Minibinder variants against a SnoaL-like polyketide cyclase

The target is a SnoaL-like polyketide cyclase from Chitinophaga.

Target sequence: MNKEIVKRFNEAFLEKGDLQAFDEIISPDFINHTAMPGISKGKDGILQLYRDVIQPALPDLRIEIYDMIAEGDTVVTRKAIIGTLHAPFMGMPGNGQQVIIPTIDIVKLKDGKYMEHWAERHIQQASI

Starting binder sequence: MRERALEIIEEGREALAALKRDGDPASIREAYEYAYLLKELLEELRGSDDEELLREIEELYEEIGEAMEKAFERRAQ

Predicted starting complex, target first:
């Protein structure tokens, strides 16, 4: 159900870059409430962020899901983004080191599609 | 703290200039990173009485956001 859809988004799109999965899962009316300024809050903004920021910094990105809690149309996921940094990212220098970025996100779904998203990440501040 | 913030502002202004000049994925990625750092500074300095510093951070944050939006729109065409 909704947990399986969220798992597929993490595994097929985020880890593997499967654009068909992205197109099927993200609603055209999607809103990312925690998007940074300059990034569209909509469907195209997620793709822009993935292609231009996340994938270049973390080309070997993996997702480890620790917990998923579903209630009604809402799924809360506790996970980590794991990979090797090839570019500066979230205050961390891109020295080829492995990083683990704990993340909690909240997704609201409608008719099996992502409608709304919030995320918070715990980032160890890199010395700059 | 003020010295660190001023360094991020200076580097962020350089990233903004490169974004406006080039508008390519690398300049977008760098500008995004400084937008992230500026947002963190605003949160760390919440409640500070250094109004001039806070204004500089906020203004640069908004300028980077506007420049990224424009760069993204040009790439979408």
């Amino acid at each position: 159900m909704n947990k399986e859809i969220v798992k597929r988004f993490n595994e097929a799109f985020l880890e593997k870059g499967d654009l068909q999965a992205f197109d099927e899962i993200i609603s055209p009316d999607f809103i990312n409430h925690t998007a940074m300024p300059g990034i569209s809050k909509g469907k195209d903004g997620i793709l822009q962020l993935y292609r231009d920021v996340i994938q270049p910094a973390l080309p070997d990105l993996r997702i480890e899901i620790y917990d998923m809690i579903a209630e009604g149309d809402t799924v809360v996921t506790r996970k980590a983004i794991i990979g090797t940094l090839h570019a500066p990212f979230m205050g961390m220098p891109g020295n080829g080191q492995q990083v683990i970025i704990p993340t909690i996100d909240i997704v609201k779904l409608k008719d099996g599609k992502y409608m709304e998203h919030w995320a918070e990440r715990h980032i160890q501040q890199a010395s700059i | 703290m003020r010295e660190r913030a001023l360094e991020i502002i200076e580097e962020g202004r350089e990233a903004l200039a490169a974004l406006k000049r080039d508008g390519d994925p690398a300049s977008i990625r760098e500008a995004y990173e400084y937008a992230y750092l500026l947002k963190e500074l605003l949160e760390e300095l919440r409640g500070s009485d250094d109004e001039e510093l806070l204004r500089e951070i906020e203004e640069l944050y908004e300028e980077i956001g506007e420049a990224m939006e424009k760069a993204f729109e040009r790439r979408a065409q």

All structures and binding outcomes here are computational predictions, and none has been measured.

1. R4→N with Y36→F is predicted to diminish binding. In the parent, which for now is the starting design, binder R4 lies in helix 1 with no lasting hold on the target, while Y36 in helix 2 rests against the target's loop residues M90 and G91. Phenylalanine keeps the ring and removes only the hydroxyl, yet the variant cannot be placed reliably on the target. The hydroxyl may matter, or losing the arginine may unsettle helix 1, but the contacts do not decide between them. Neither swap is kept.

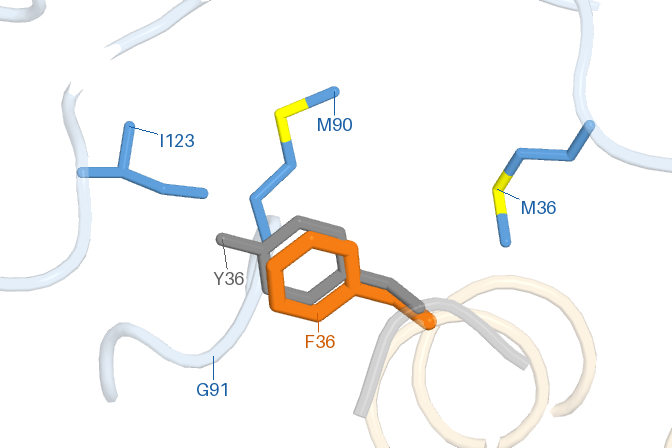
Y36→F beside target M36, M90 and G91, with the old side chain in gray, the new one in orange and target residues in blue. Here and below, any dashes link polar atoms that lie close in one sampled model; a bond that most other predictions lack is treated as absent in the text.

2. I28→Q with E33→R, both in helix 2, is predicted to leave binding about the same. Binder residue 28 only grazes target D52 in either form. E33 lies along target P88, F89 and M90 and hydrogen-bonds to the backbone of M90 and G91. Arginine keeps P88 and the G91 bond, and reaches on to M92 and P93. Elsewhere, binder R29 gains a hydrogen bond to the backbone of target D52, binder Y36 meets target M36, and binder Y32 loses target I39. Tolerance of a charge reversal suggests that this target loop has no strong charge preference. The parent stays.

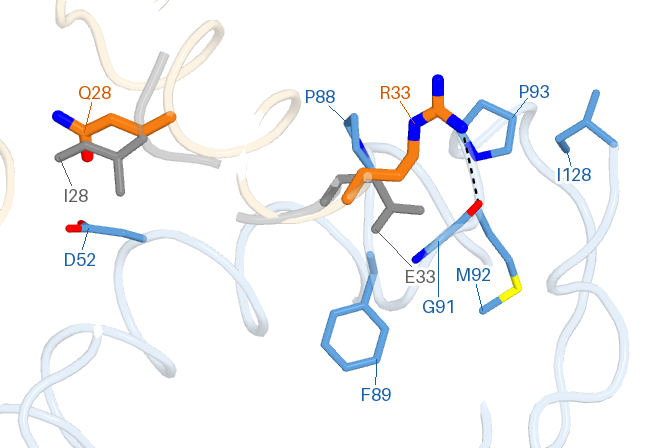
E33→R and I28→Q, with target D52, P88, F89, G91, M92 and P93.

3. Predicted binding holds roughly steady with R29→L and R75→K, although the binder shifts on the target. Binder R29 in helix 2 lies against V53 and P56 of a target helix, whereas leucine settles among the nonpolar V53, A57, L58 and F89. In helix 3, binder R75 forms a salt bridge with target D52, which lysine reduces to simple packing. The shift brings binder P25 and I28 onto target V53, but binder Y32 leaves that residue and binder E33 loses part of its hold on the target loop. New hydrophobic contact plausibly offsets the lost interactions. The swaps are not carried forward.

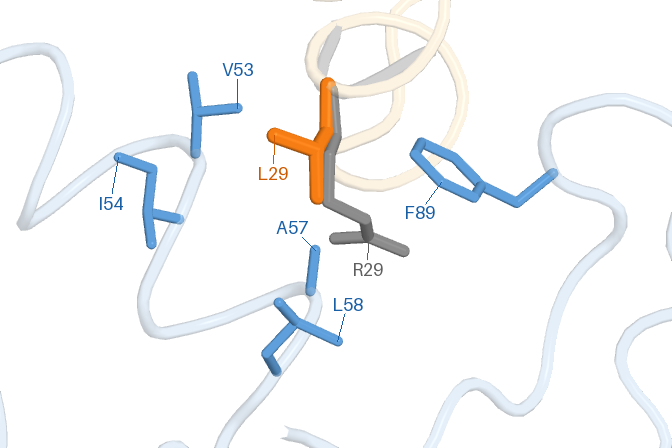
R29→L, with the old binder superposed on the new pose, near target V53, A57, L58 and F89.

4. E33→H with E51→V is predicted to boost binding. Like the glutamate, binder H33 touches target P88 and hydrogen-bonds to the backbone of G91, but it now bonds to the backbone of F89 in place of M90 and packs against G91 and M92. A ring that is both flat and polar may suit a loop offering nonpolar side chains alongside exposed backbone. Binder R29 also gains a backbone hydrogen bond to target D52, though it did so in variant 2 without a net benefit. Binder residue 51, in helix 3, stays off the target. Histidine is the likelier contributor, but it is not tested alone. This variant becomes the parent.

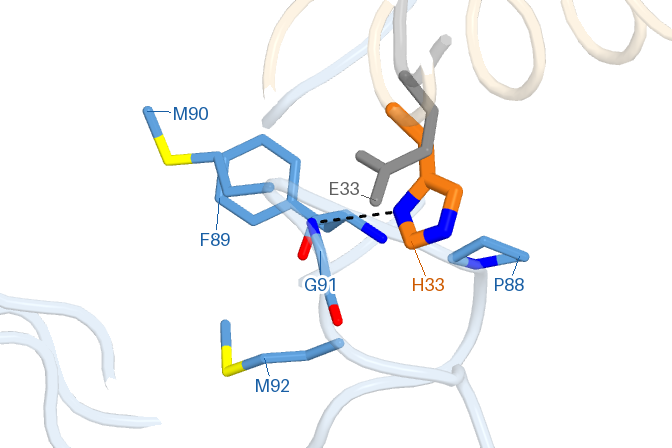
E33→H against target P88, F89, M90, G91 and M92.

5. Together, Y32→D, A35→I and L37→K are predicted to diminish binding sharply. All three sit in helix 2. In the parent, binder Y32 fills a hydrophobic patch made of target M36, I39, L49, V53 and F89, binder A35 brushes target M36, and binder L37 leans on target G91. The variant has no dependable binding pose. Putting a short, charged aspartate into that oily patch is the most obvious suspect, although a bulkier residue 35 or a charged residue 37 could add to the loss. The parent is retained.

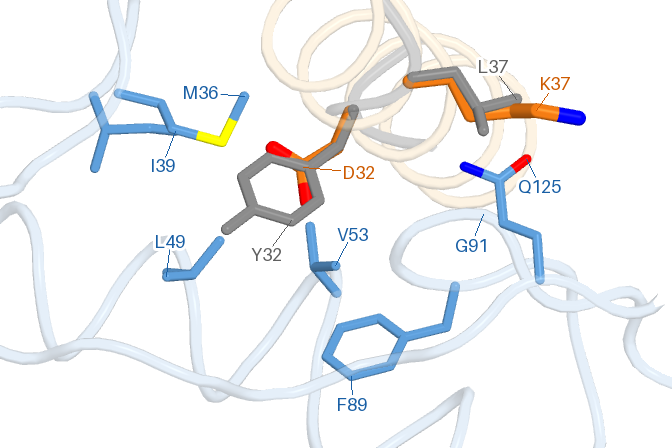
Y32→D and L37→K, with the variant superposed on the earlier pose, near target M36, I39, L49, V53, F89 and G91.

6. R29→I with F72→H lowers predicted binding. Binder R29 packs along target D52, V53 and P56 and hydrogen-bonds to the D52 backbone, while isoleucine only skims these residues and the nearby A87 and P88. In helix 3, binder F72 spans target I39, Q48 and D52. Histidine gains a hydrogen bond to Q48 but gives up the other neighbors. The loss probably reflects looser packing at one or both sites. Arginine itself need not be essential, since leucine was tolerated in variant 3, where it found close nonpolar partners in a shifted pose. Both swaps are dropped.

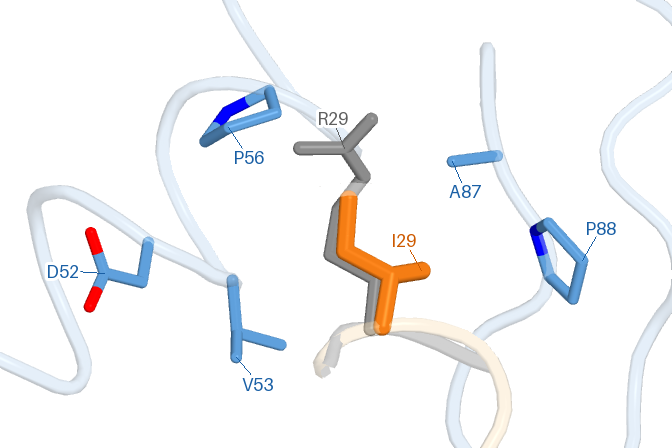
R29→I near target D52, V53, P56, A87 and P88.

7. A large drop in predicted binding follows Y61→D with R75→V. Both are in helix 3, where the parent's Y61 packs against target P37 and its R75 forms the salt bridge with target D52, despite the like charge of target R51 nearby. No reliable pose emerges for the variant. Aspartate cannot offer proline the broad face of an aromatic ring, and valine has neither the length nor the charge of arginine. Variant 3 lost the salt bridge without a net cost, so that alone may not explain the drop, and the helix may have lost its grip at both sites. The parent is unchanged.

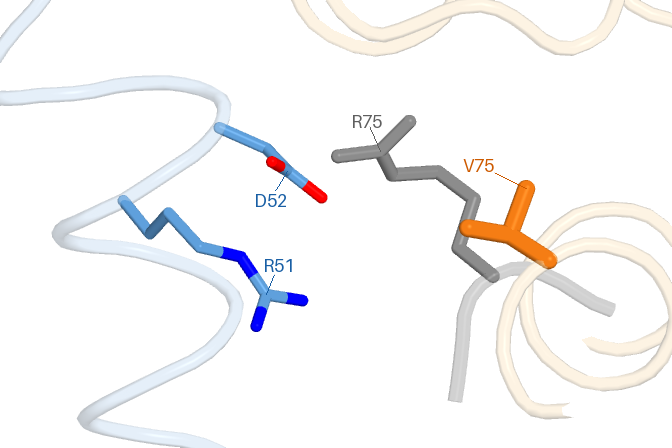
R75→V, with the variant superposed on the earlier pose, beside target R51 and D52.

8. The combination of M1→S, L19→I and G65→A is predicted to boost binding. Binder residues 1 and 19, at the N-terminus and in helix 1, make no regular contact with the target before or after. In helix 3, binder G65 only brushes target P37 and G38, whereas the methyl group of alanine packs against P37. Binder E69 also gains a backbone-to-backbone hydrogen bond with target G38. Alanine may both fill a small gap and steady the helix, since it favors helices more than glycine does, but its share of the gain is not isolated. All three swaps pass into the new parent.

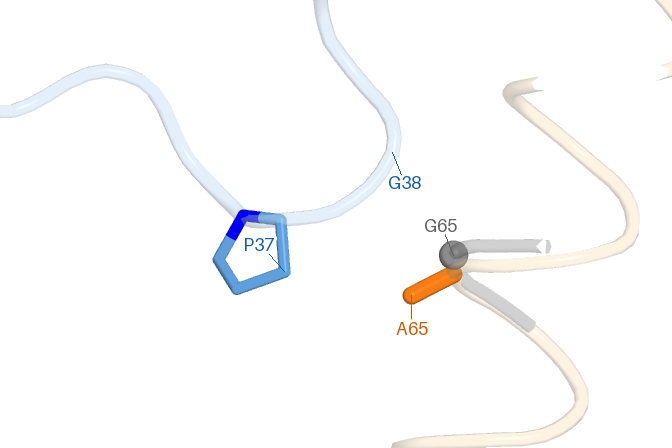
G65→A next to target P37 and G38.

9. P25→A with H33→S is predicted to diminish binding. Binder P25, early in helix 2, packs against target D52, and alanine makes only glancing contact there. Serine at binder position 33 still touches target P88 and F89 and bonds to the G91 backbone, but it loses histidine's packing on G91 and M92 and the bond to the F89 backbone. Glutamate, arginine and histidine are all larger, so serine may be too short to cover this loop well, though the proline swap could also contribute. Neither is adopted.

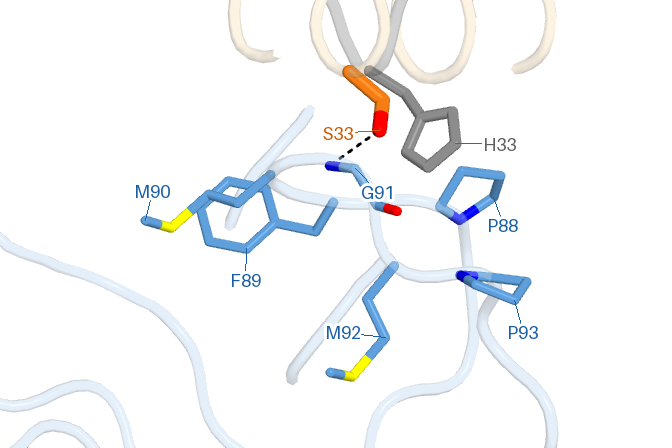
H33→S beside the target loop from P88 to P93.

10. Binding is predicted to get a boost from E30→T with E73→K. Binder E30 in helix 2 just reaches target P88, and threonine has no lasting contact at all. Binder residue 73 in helix 3 is off the target in both forms. The contacts therefore do not explain the gain. The swaps make the binder less negative, which might help near acidic target residues such as D52, but that is conjecture. The variant takes over as parent.

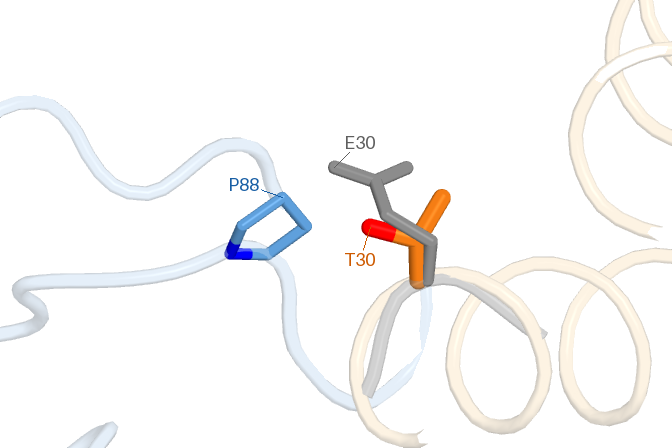
E30→T near target P88.

11. K39→L with S48→G is predicted to diminish binding. Binder K39 in helix 2 touched target M36 in the starting design but has no persistent contact in the present parent. Leucine packs against M36, while binder residue 48, in a loop, remains away from the target. A leucine meeting a methionine looks chemically favorable, so the contacts give no reason for the loss, and a more flexible loop with glycine is also a possible cause. The parent stays.

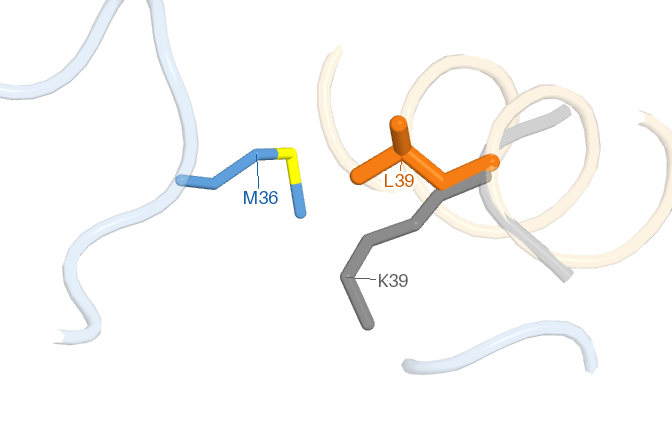
K39→L beside target M36.

12. I9→V, R46→E and L54→Y together make little difference to predicted binding. These binder positions lie in helix 1, a loop and helix 3, respectively, and none engages the target with either side chain. The design appears to tolerate this mix of size and charge changes away from the interface. The swaps are not kept.

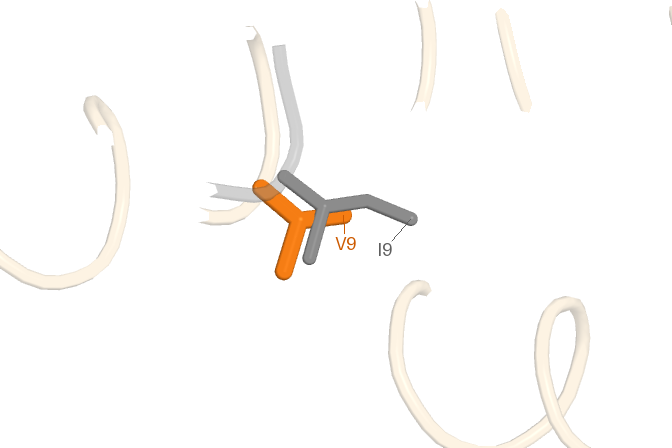
I9→V, with no target residue near enough to be drawn.

13. Predicted binding falls with I8→V, K39→L and E40→N. Binder residue 8 in helix 1 and residue 40 in helix 2 have no stable target contact before or after, and binder L39 again packs against target M36. The leucine is the swap shared with variant 11, which casts suspicion on it, though valine and asparagine are also poorer helix formers than the residues they replace. The parent is retained.

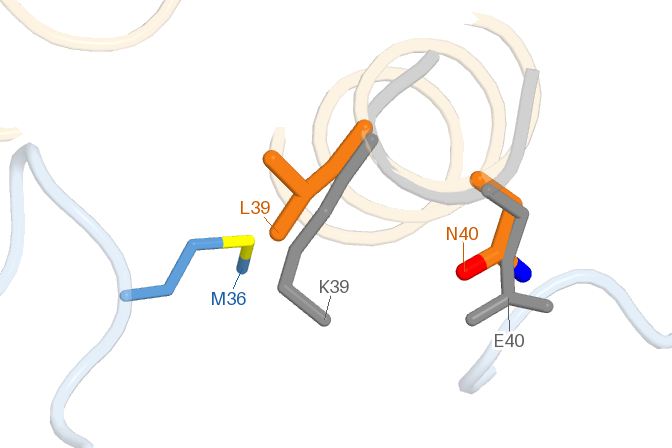
K39→L and E40→N near target M36.

14. With E7→R and K20→R, predicted binding is essentially unchanged. Both binder positions are in helix 1 and stay clear of the target. E7→R makes the binder more positive without a benefit, so overall charge alone is an unlikely explanation for variant 10. Neither swap goes forward.

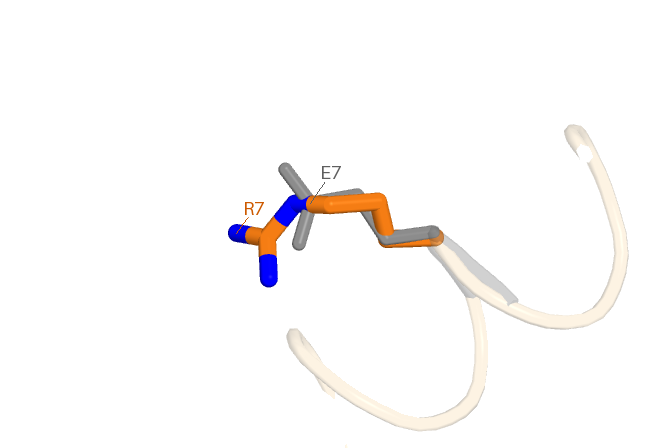
E7→R, with no target residue close enough to appear.

15. K20→R with K39→L is predicted to diminish binding. Binder R20 remains off the target, and binder L39 once more meets target M36. Binder A35 also packs against M36, and binder Y61 gains a hydrogen bond to the backbone of target P37. Since K20→R was part of a neutral variant and every variant carrying K39→L does worse, the leucine is the probable cause. Lysine may be useful for its charge or its ease in water, but the added contacts do not explain the loss. The parent is unchanged.

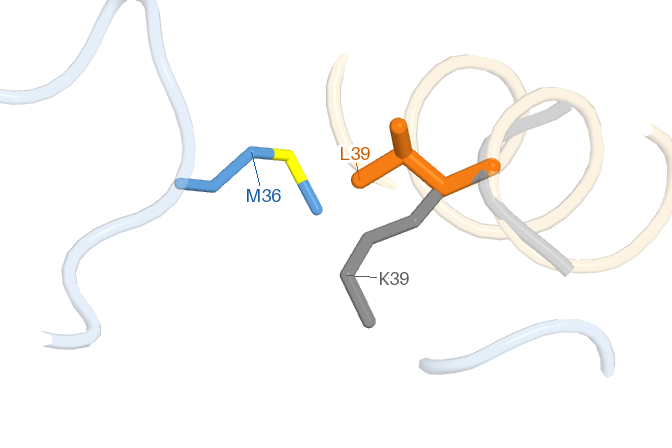
K39→L with target M36.

16. P25→A with L45→Y leaves predicted binding about level. In this parent, binder P25 only grazes target D52, and alanine packs against it, the reverse of the pattern in variant 9. Binder residue 45, also in helix 2, is off the target either way. This suggests that position 25 is a tolerant edge of the interface and that H33→S was the likelier problem in variant 9, although the parents differ. The swaps are not adopted.

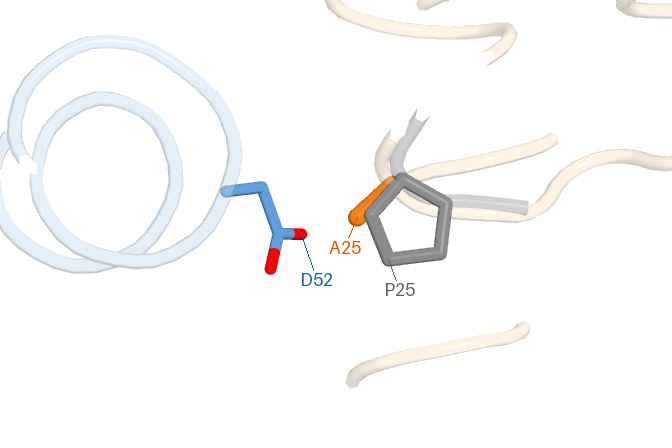
P25→A beside target D52.

The best design overall is variant 10, which carries M1→S, L19→I, E30→T, E33→H, E51→V, G65→A and E73→K. It is predicted to bind far better than the starting design, and its interface is modelled with confidence.

Final binder sequence: SRERALEIIEEGREALAAIKRDGDPASIRTAYHYAYLLKELLEELRGSDDVELLREIEELYEEIAEAMEKAFKRRAQ

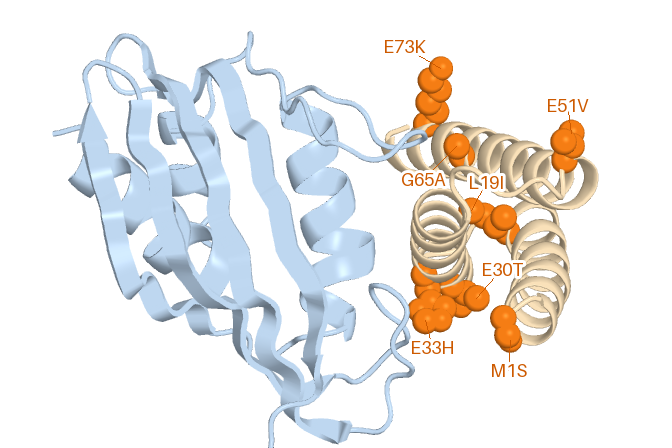
The final complex, with the target in pale blue, the binder in pale orange and side chains that differ from the start as orange spheres.

Against this target, the predictions favor an interface carried by binder helices 2 and 3. In helix 2, they favor a large aromatic at position 32, where tyrosine covers target M36, I39, L49, V53 and F89. The target loop from P88 to M92 appears to suit a residue at binder position 33 that can both pack and hydrogen-bond to backbone, with histidine in the best design, flanked by binder Y36 on target M90 and binder L37 on target G91. Position 29 seems to need close packing on the target helix around V53, which arginine provides along with a bond to the D52 backbone.

In helix 3, the predictions favor the binder's aromatic Y61 and small A65 against target P37, with the backbone of binder E69 bonded to target G38. Binder F72 supplies a nonpolar ring across target I39, Q48 and D52, and a long, positive side chain at position 75 meets D52.

The predictions disfavor leucine at binder position 39 most consistently, despite its added contact. Aspartate at 32 or 61 and valine at 75 belong to the largest predicted losses, while serine at 33, isoleucine at 29, histidine at 72 and phenylalanine at 36 belong to more moderate ones. Each came with other swaps, so these are cautions about likely causes.